The target is a BrnT family toxin from Cyanophyceae; the sequence shown may be one domain of it.

Target sequence: MFPLQKEAEMVFFDPLAIHDLDPGCITEERFIAVGMGNMGSLLVVIYTLRGEVIRLISARRATKQERKTYEKGI

Starting minibinder, the first reference: EESKEEKIEKILSLMVKLASGDITSKERKSYQKEIRKLLKESGLAKEFREAYREFAKEGYDDKKGAKEVIKKQKNSEIERIFSTYLAAMLNQ

Here is the predicted structure of the unmutated complex.
């Protein structure tokens, strides 16, 4: 279990989460989710899909700019 | 064009589907995108985000904290949407 993994799982329940393709990895399909984890922290979660199963790769707290983007998108 | 109430009814339906947990990643992304769109078109998105942020601080498995967030909502439309989502999550 990597740091923030439990918090990162909650991002997928945020009704306002934003999903996008991770442009930094062209050799495999990776995705970025930006959403609210538990404890009220906005997280950026990198994940991939194995079939229909989400596999978390990493998570970190969102930067100020990423938070602005999340808030503007709503 | 859809009325505000029609948009809210769609939001409620999508919230229940999102909470179900028996959905694909593609469906999840689609539902979340549509919820964002409808909340924005209804003028409710910012107020919902603030309510959800407060809910997330309490942890969604803490019923007492979640109920306090709901009680603080002055906008009955936000209260209705949030209560529906919480109820759906607790039934899963």
């Amino acid at each position: 279990m990597f740091p923030l993994q439990k918090e990162a799982e909650m991002v997928f329940f945020d009704p306002l989460a934003i999903h996008d393709l991770d442009p930094g990895c062209i050799t495999e399909e990776r995705f970025i989710a930006v959403g609210m984890g538990n404890m009220g922290s906005l997280l950026v979660v990198i994940y991939t899909l194995r079939g229909e199963v989400i596999r978390l790769i990493s998570a970190r707290r969102a930067t100020k700019q990423e938070r602005k983007t999340y808030e503007k998108g709503i | 064009e859809e009325s505000k109430e029609e948009k809210i009814e769609k939001i409620l339906s999508l919230m229940v589907k999102l909470a179900s947990g028996d959905i694909t990643s593609k469906e999840r992304k689609s539902y979340q995108k549509e919820i964002r769109k409808l909340l924005k078109e209804s003028g409710l998105a910012k107020e919902f985000r603030e309510a959800y942020r407060e809910f997330a601080k309490e942890g969604y498995d803490d019923k007492k904290g979640a109920k306090e967030v709901i009680k603080k909502q002055k906008n009955s439309e936000i209260e209705r949407i949030f209560s529906t989502y919480l109820a759906a999550m607790l039934n899963q």

Nothing here was measured in a laboratory: the structures are computed, and each effect is called from how a structure prediction model scores the interface.

The first mutant carries two replacements, methionine in place of Lys29 and methionine in place of Arg49. Lys29, in the binder's helix 2, packs against the target's His19. Arg49, in helix 3, lies against the target's Leu16, Tyr70, Glu71 and Ile74 and forms a salt bridge with Glu71. The modelled interface improves greatly, and both replacements enter the reference. Met29 now reaches the target's Tyr47 as well as His19, while Met49 keeps all four neighbors without the salt bridge, which the binder's Arg53 now makes instead. Perhaps flexible, nonpolar side chains suit these largely nonpolar surroundings, but the pair was not separated.

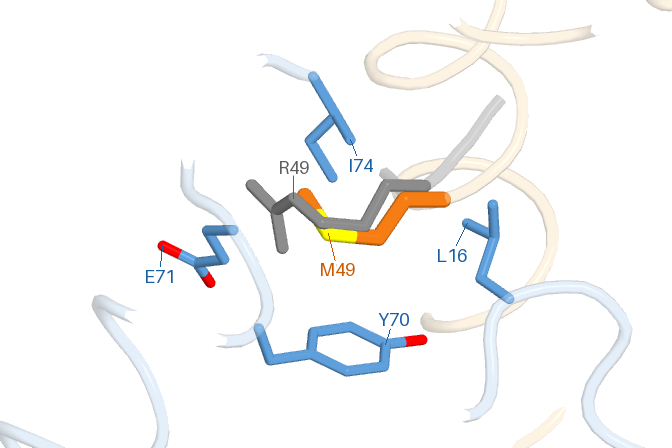
Methionine (orange) in place of the binder's Arg49 (gray), with the target's Leu16, Tyr70, Glu71 and Ile74 in blue. Only one of the repeated predictions is pictured each time, with dashes for its possible hydrogen bonds; the text goes by what most predictions agree on, which may be fewer bonds.

Next come phenylalanine in place of Arg28 and isoleucine in place of Met49. Arg28, in helix 2, packs on the target's Phe12 and hydrogen-bonds through its side chain to that residue's backbone. Met49 has the contacts just described. The calculation strongly disfavors this mutant, so the reference stands. Phe28 still packs on Phe12 but has no side-chain group to replace the hydrogen bond, a likely part of the cost. Ile49 loses Glu71, and the binder's Leu18 loses the target's Pro15, so the blame cannot be divided.

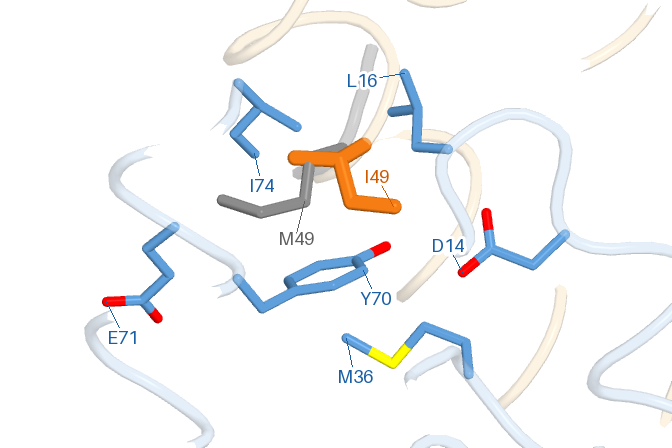
Isoleucine in place of the binder's Met49, near the target's Asp14, Leu16, Met36, Tyr70, Glu71 and Ile74.

Another mutant combines arginine in place of Ser25, phenylalanine in place of Arg36 and aspartate in place of Ala56. Ser25 hydrogen-bonds to the backbone of the target's Glu52 and packs on Ile54. Arg36, also in helix 2, hydrogen-bonds to the backbone of the target's Leu16 and Tyr70 while packing on Leu16 and Ile18. Ala56, in helix 3, only grazes the target's stretch from Met36 to Gly40. The modelled interface deteriorates severely, and the reference is kept. The model cannot place the three new side chains reliably, so contacts do not explain the result; phenylalanine's inability to replace Arg36's hydrogen bonds may contribute.

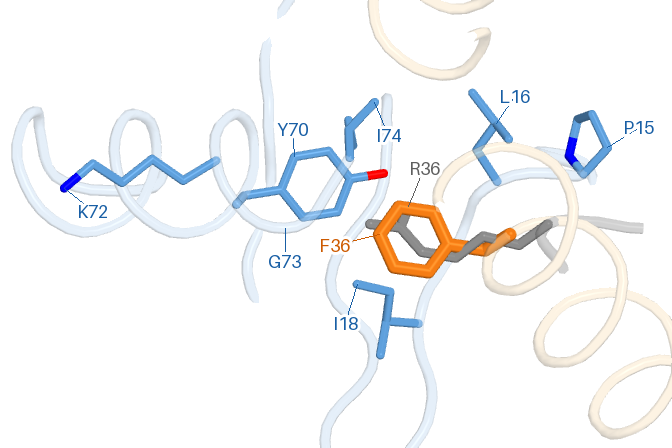
Phenylalanine in place of the binder's Arg36, near the target's Pro15, Leu16, Ile18, Tyr70, Lys72, Gly73 and Ile74.

A single replacement follows: phenylalanine in place of Tyr52. This helix 3 tyrosine packs on the target's Asp14, Pro15 and Met36. Removing its hydroxyl is disfavored by the calculation, and Tyr52 stays. Phe52 gives up Pro15 for the target's Met10, and the binder's Arg28 loses both its packing and its hydrogen bond at Phe12. The polar hydroxyl probably matters here, although no hydrogen bond from it is seen in this reference.

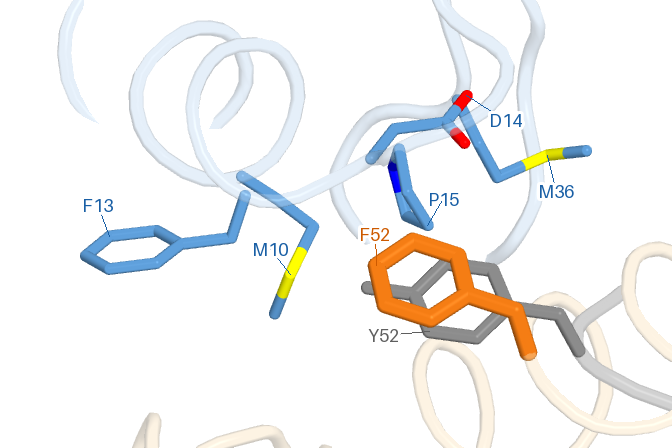
Phenylalanine in place of the binder's Tyr52, near the target's Met10, Phe13, Asp14, Pro15 and Met36.

The mutant after that has phenylalanine in place of Lys46, tryptophan in place of Phe48 and serine in place of Tyr60. Lys46 packs on the target's Ile74, and Phe48 on its Pro15 and Leu16; both sit in helix 3. Tyr60, in a loop, packs on the target's Met10, Gly37 and Asn38 and hydrogen-bonds to the backbone of Gly37. The modelled interface becomes far worse, and none of the three is adopted. Trp48 keeps its neighbors, Phe46 hardly meets Ile74, and Ser60 makes no lasting contact, probably because it is too small to span the gap. Arg36 also loses its hydrogen bond to Tyr70's backbone, and Arg53 its salt bridge, so the cause remains shared.

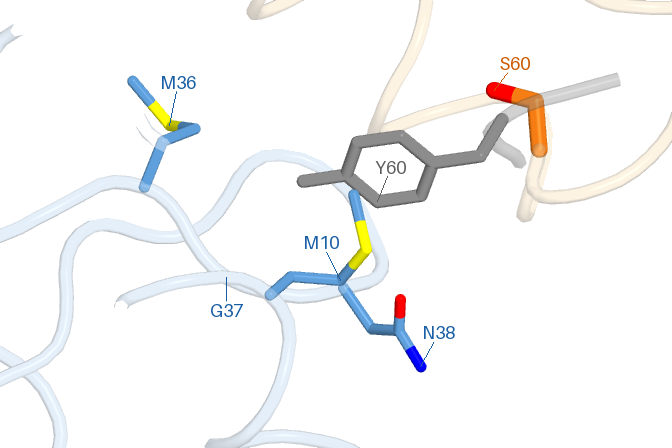
Serine in place of the binder's Tyr60, near the target's Met10, Met36, Gly37 and Asn38.

Now alanine in place of Ser25, alone. The serine's side chain hydrogen-bonds to the backbone of the target's Glu52, and the residue packs on Ile54. The modelled interface improves, and Ala25 joins the reference. A hydrogen bond between the two backbones now links Ala25 to Glu52, and the residue packs on the target's Val53 and Ile54. Small and nonpolar, alanine plausibly suits these neighbors. Nearby, the binder's Lys26 gains the target's Leu49, and Gln32 gains Phe12 and a hydrogen bond to Val11's backbone, while Tyr60 loses Asn38.

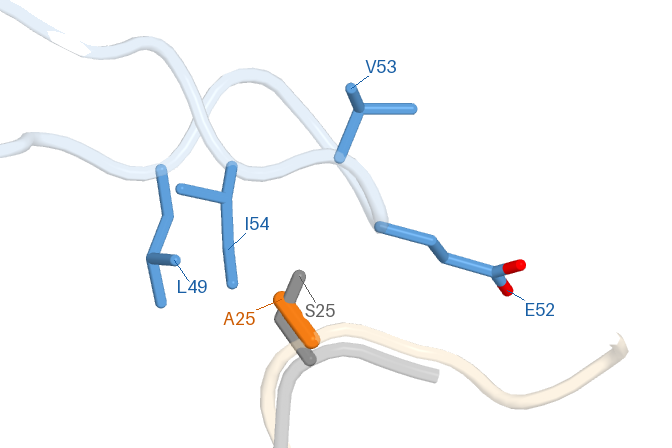
Alanine in place of the binder's Ser25, near the target's Leu49, Glu52, Val53 and Ile54.

Alanine in place of Lys64 tests a helix 4 residue that has no steady contact with the target. The calculation is indifferent, and Lys64 remains. Ala64 touches nothing on the target either, which fits a position away from the interface.

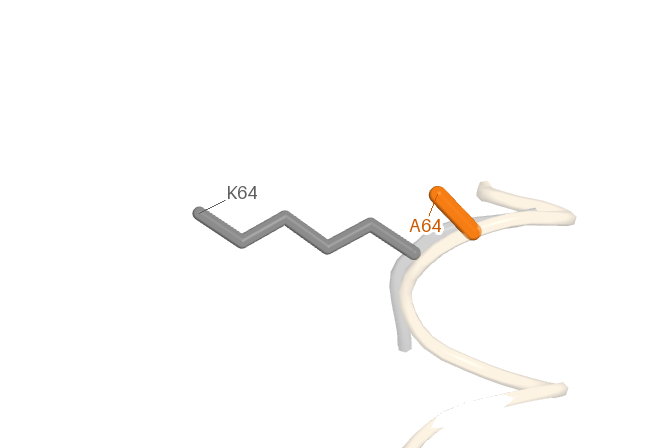
Alanine in place of the binder's Lys64, with no target residue close enough to be drawn.

Position 28 returns on its own, with methionine in place of Arg28. In the reference, the arginine still packs on the target's Phe12 and hydrogen-bonds to its backbone. The replacement is disfavored, and Arg28 stays. Met28 packs on Phe12 and also reaches Ile54, so the loss is not one of packing at this residue; the missing hydrogen bond is the likelier reason. The binder's Ala25 and Gln32 lose backbone-directed hydrogen bonds too.

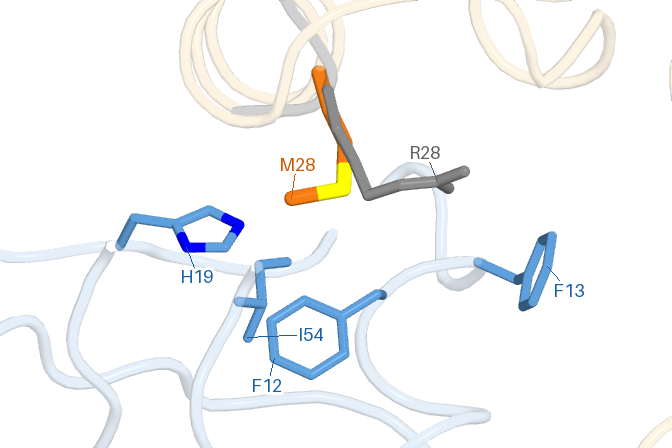
Methionine in place of the binder's Arg28, near the target's Phe12, Phe13, His19 and Ile54.

A double mutant puts proline in place of Lys26 and glycine in place of Arg53. Lys26, in helix 2, packs on the target's Leu49; Arg53, in helix 3, packs on Met36 and forms a salt bridge with Glu71. The modelled interface deteriorates, leaving the reference unchanged. Pro26 packs on the target's Glu52 instead, and Gly53 has only a faint touch on Met36 and Gly40. Ala25 and Gln32 each lose a packing contact, while Tyr60 regains Asn38. With changes at both sites, the cause stays open.

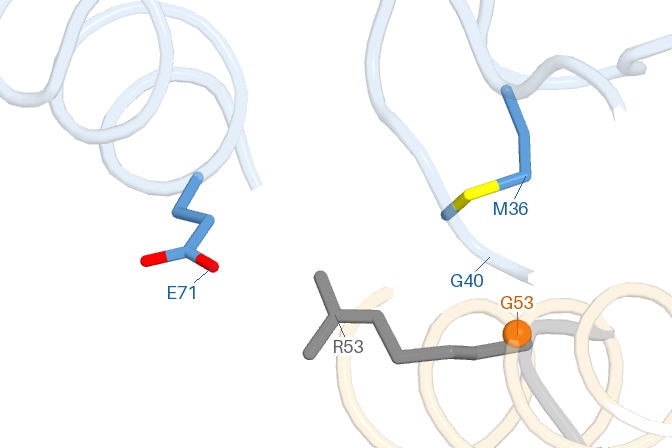
Glycine in place of the binder's Arg53, near the target's Met36, Gly40 and Glu71.

Phenylalanine in place of Tyr52 is tried again, this time in the reference that contains Ala25. The tyrosine packs on the target's Asp14, Pro15 and Met36, as before. The calculation now disfavors the change strongly, and Tyr52 is retained. Phe52 keeps all three neighbors and adds Phe13, so lost packing at this residue cannot be the reason; the absent hydroxyl again looks important. Ala25 also loses its backbone hydrogen bond to Glu52.

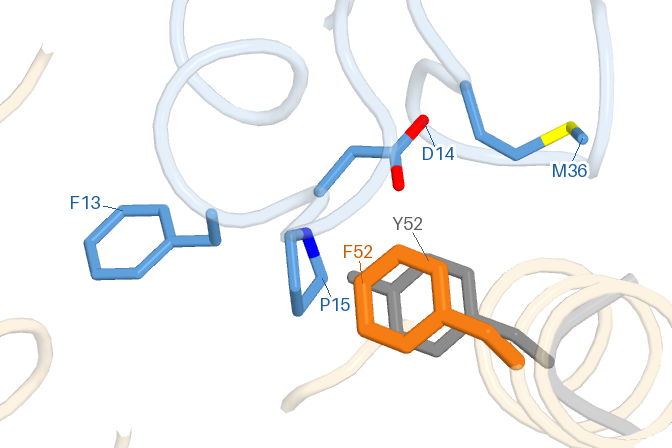
Phenylalanine in place of the binder's Tyr52 in the Ala25 reference, near the target's Phe13, Asp14, Pro15 and Met36.

Three arginines change together in the next mutant: tryptophan in place of Arg28, methionine in place of Arg36 and histidine in place of Arg53. The first two hydrogen-bond to target backbone, at Phe12 and at Leu16 and Tyr70 respectively, and the third pairs with Glu71. The modelled interface collapses to a far worse one, and all three arginines are kept. None of the new side chains is placed with confidence, so the contacts cannot say why. Methionine's inability to supply Arg36's hydrogen bonds is one plausible factor.

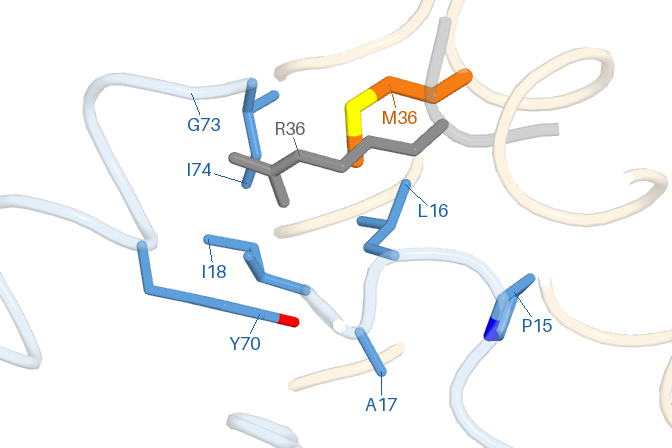
Methionine in place of the binder's Arg36, near the target's Pro15, Leu16, Ala17, Ile18, Tyr70, Gly73 and Ile74.

Isoleucine in place of Met15, valine in place of Ala25 and histidine in place of Ala56 make another triple mutant. Met15, in helix 1, packs on the target's Pro15. Ala25 packs on Val53 and Ile54 and shares a backbone hydrogen bond with Glu52, while Ala56 shares one with Met39. The calculation strongly disfavors the set, and the reference holds. Ile15 loses the target, possibly because it is shorter than methionine. Val25 packs on Leu49 and Ile54 without the backbone hydrogen bond, and His56 shifts its own to Gly40. No single replacement can be blamed.

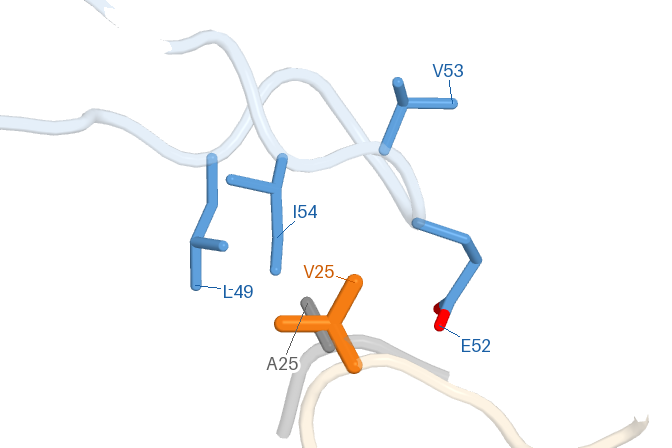
Valine in place of the binder's Ala25, near the target's Leu49, Glu52, Val53 and Ile54.

The following mutant has arginine in place of Met29, glycine in place of Ala45 and leucine in place of Lys67. Met29 packs on the target's His19, Phe31, Tyr47 and Leu49; Ala45, in helix 3, packs on Ile74; Lys67, in helix 4, has no steady contact. The modelled interface improves, and all three replacements are carried forward. Arg29 keeps only His19 and Phe31, Gly45 hardly meets Ile74, and Leu67 remains clear of the target. Gln32 gains Pro15 and Tyr60 gains Asn38, but Ala25 trades its Glu52 hydrogen bond and Val53 for Leu49. These mixed changes do not explain the gain.

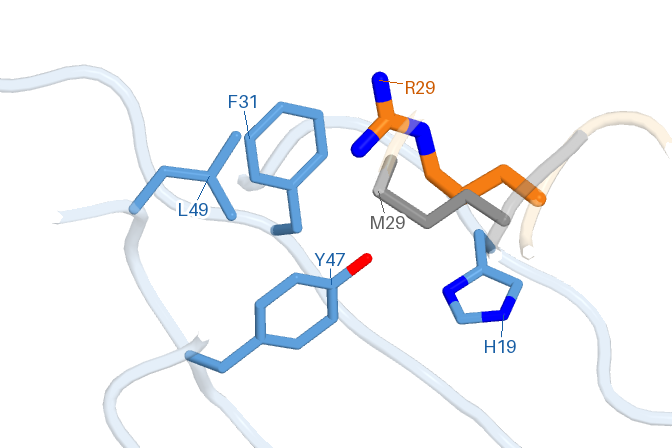
Arginine in place of the binder's Met29, near the target's His19, Phe31, Tyr47 and Leu49.

Alanine in place of Val16, leucine in place of Met49 and aspartate in place of Tyr52 come together next. Val16, in helix 1, has no steady contact. Met49 packs on the target's Leu16, Tyr70, Glu71 and Ile74. Tyr52 packs on Asp14, Pro15 and Met36 and, in this reference, hydrogen-bonds to Phe13's backbone. The calculation sees practically no difference, and the reference is unchanged. Leu49 keeps every neighbor. Asp52 sits near the like-charged Asp14 but packs on Leu16 and hydrogen-bonds to Tyr70, which may offset what the tyrosine provided.

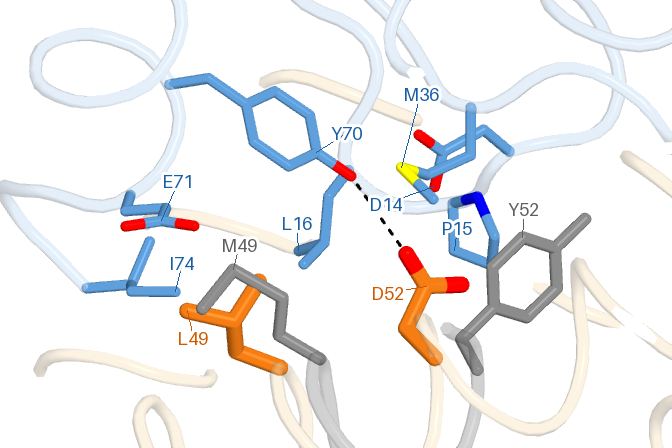
Leucine in place of the binder's Met49 and aspartate in place of its Tyr52, near the target's Asp14, Pro15, Leu16, Met36, Tyr70, Glu71 and Ile74.

Asparagine in place of Arg53 isolates that position. The arginine packs on the target's Met36 and forms a salt bridge with Glu71, but also lies close to the like-charged Arg67. The modelled interface is essentially unaltered, and Arg53 stays. Asn53 only brushes Met36. Losing an attraction and a repulsion together may roughly balance.

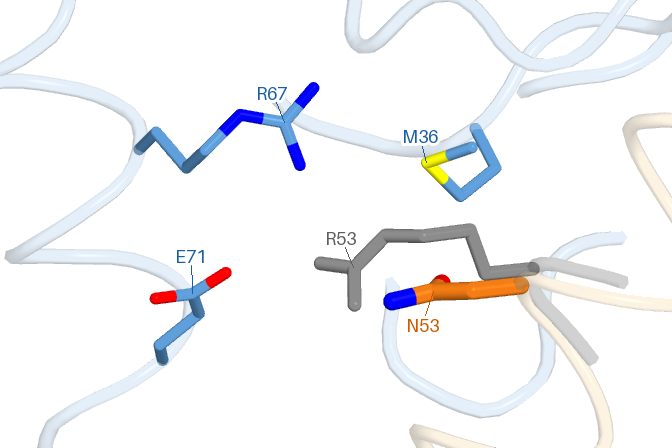
Asparagine in place of the binder's Arg53, near the target's Met36, Arg67 and Glu71.

Two helix 2 arginines change next: phenylalanine in place of Arg29 and isoleucine in place of Arg36. Arg29 packs on the target's His19 and Phe31. Arg36 packs on Leu16, Ile18 and Ile74 and hydrogen-bonds to the backbone of Leu16 and Tyr70. The mutant is heavily disfavored, and both arginines remain. Phe29 keeps only His19, and Ile36 only Leu16. Isoleucine cannot make side-chain hydrogen bonds, a probable contributor, though Arg28, Gln32 and Ile35 lose contacts as well.

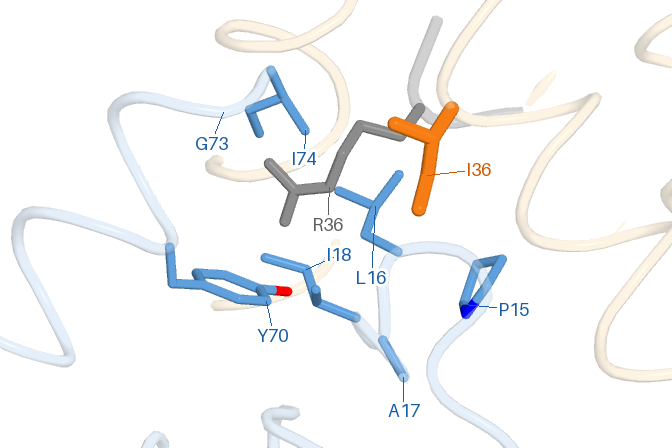
Isoleucine in place of the binder's Arg36, near the target's Pro15, Leu16, Ala17, Ile18, Tyr70, Gly73 and Ile74.

The last mutant places methionine in place of Arg28, methionine in place of Arg29 and glutamate in place of Arg53. Their partners are, in turn, the target's Phe12; His19 and Phe31; and Met36 and Glu71. The modelled interface deteriorates, and the reference survives. Met28 packs on Phe12 and Ile54, Met29 on His19 and Tyr47, and Glu53 on Met36 while forming a salt bridge with Arg67. Losing Arg28's hydrogen bond again fits the decline, but the three effects are not separated.

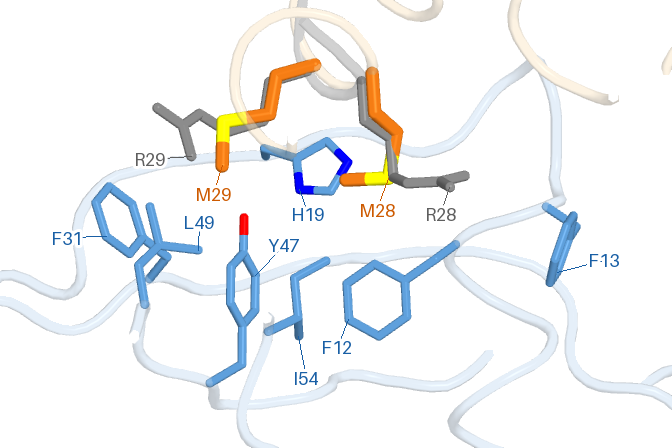
Methionine in place of the binder's Arg28 and Arg29, near the target's Phe12, Phe13, His19, Phe31, Tyr47, Leu49 and Ile54.

The best design is therefore the reference with Ala25, Arg29, Gly45, Met49 and Leu67, predicted to be far better than the starting minibinder.

Final sequence: EESKEEKIEKILSLMVKLASGDITAKERRSYQKEIRKLLKESGLGKEFMEAYREFAKEGYDDKKGALEVIKKQKNSEIERIFSTYLAAMLNQ

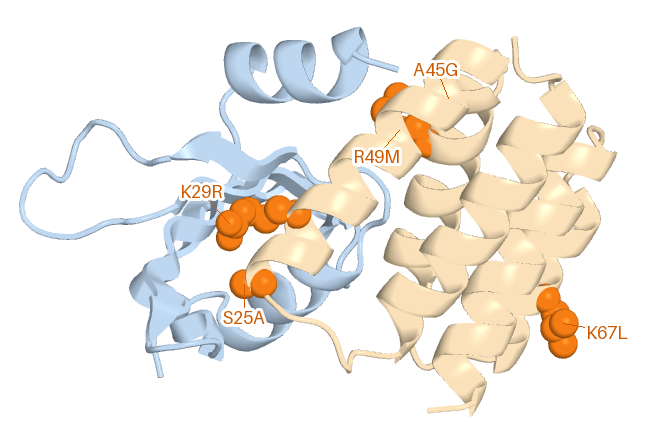
The whole final complex, target pale blue and binder pale orange, with the side chains that differ from the start as orange spheres.

What does this target want from a binder? The predictions favor polar side chains that reach its exposed backbone, set among nonpolar packing. Arg28 is the clearest case: methionine alone costs predicted strength, and mutants with phenylalanine or tryptophan there also fail. Arg36 looks similar, since phenylalanine, methionine and isoleucine all appear in strongly disfavored mutants, though never alone. Position 52 seems to need a polar group: phenylalanine fails twice, while aspartate is tolerated alongside other changes.

Position 25 favors small, nonpolar alanine; arginine and valine occur only in failing combinations. At 49, methionine suits the mixed surface of Leu16, Tyr70, Glu71 and Ile74, and leucine appears tolerable, whereas isoleucine is doubtful. Position 29 is unsettled, because methionine and arginine each arrive in improving mutants. Arg53 can become asparagine without predicted loss, so its salt bridge seems dispensable. Met15, Phe48 and Tyr60 contact the target, but their importance was not isolated.

The main things to avoid are swapping Arg28 or Arg36 for a nonpolar side chain, removing the hydroxyl of Tyr52 without another polar group, and adding bulk at position 25. Changes away from the interface, as at Lys64, are expected to matter little.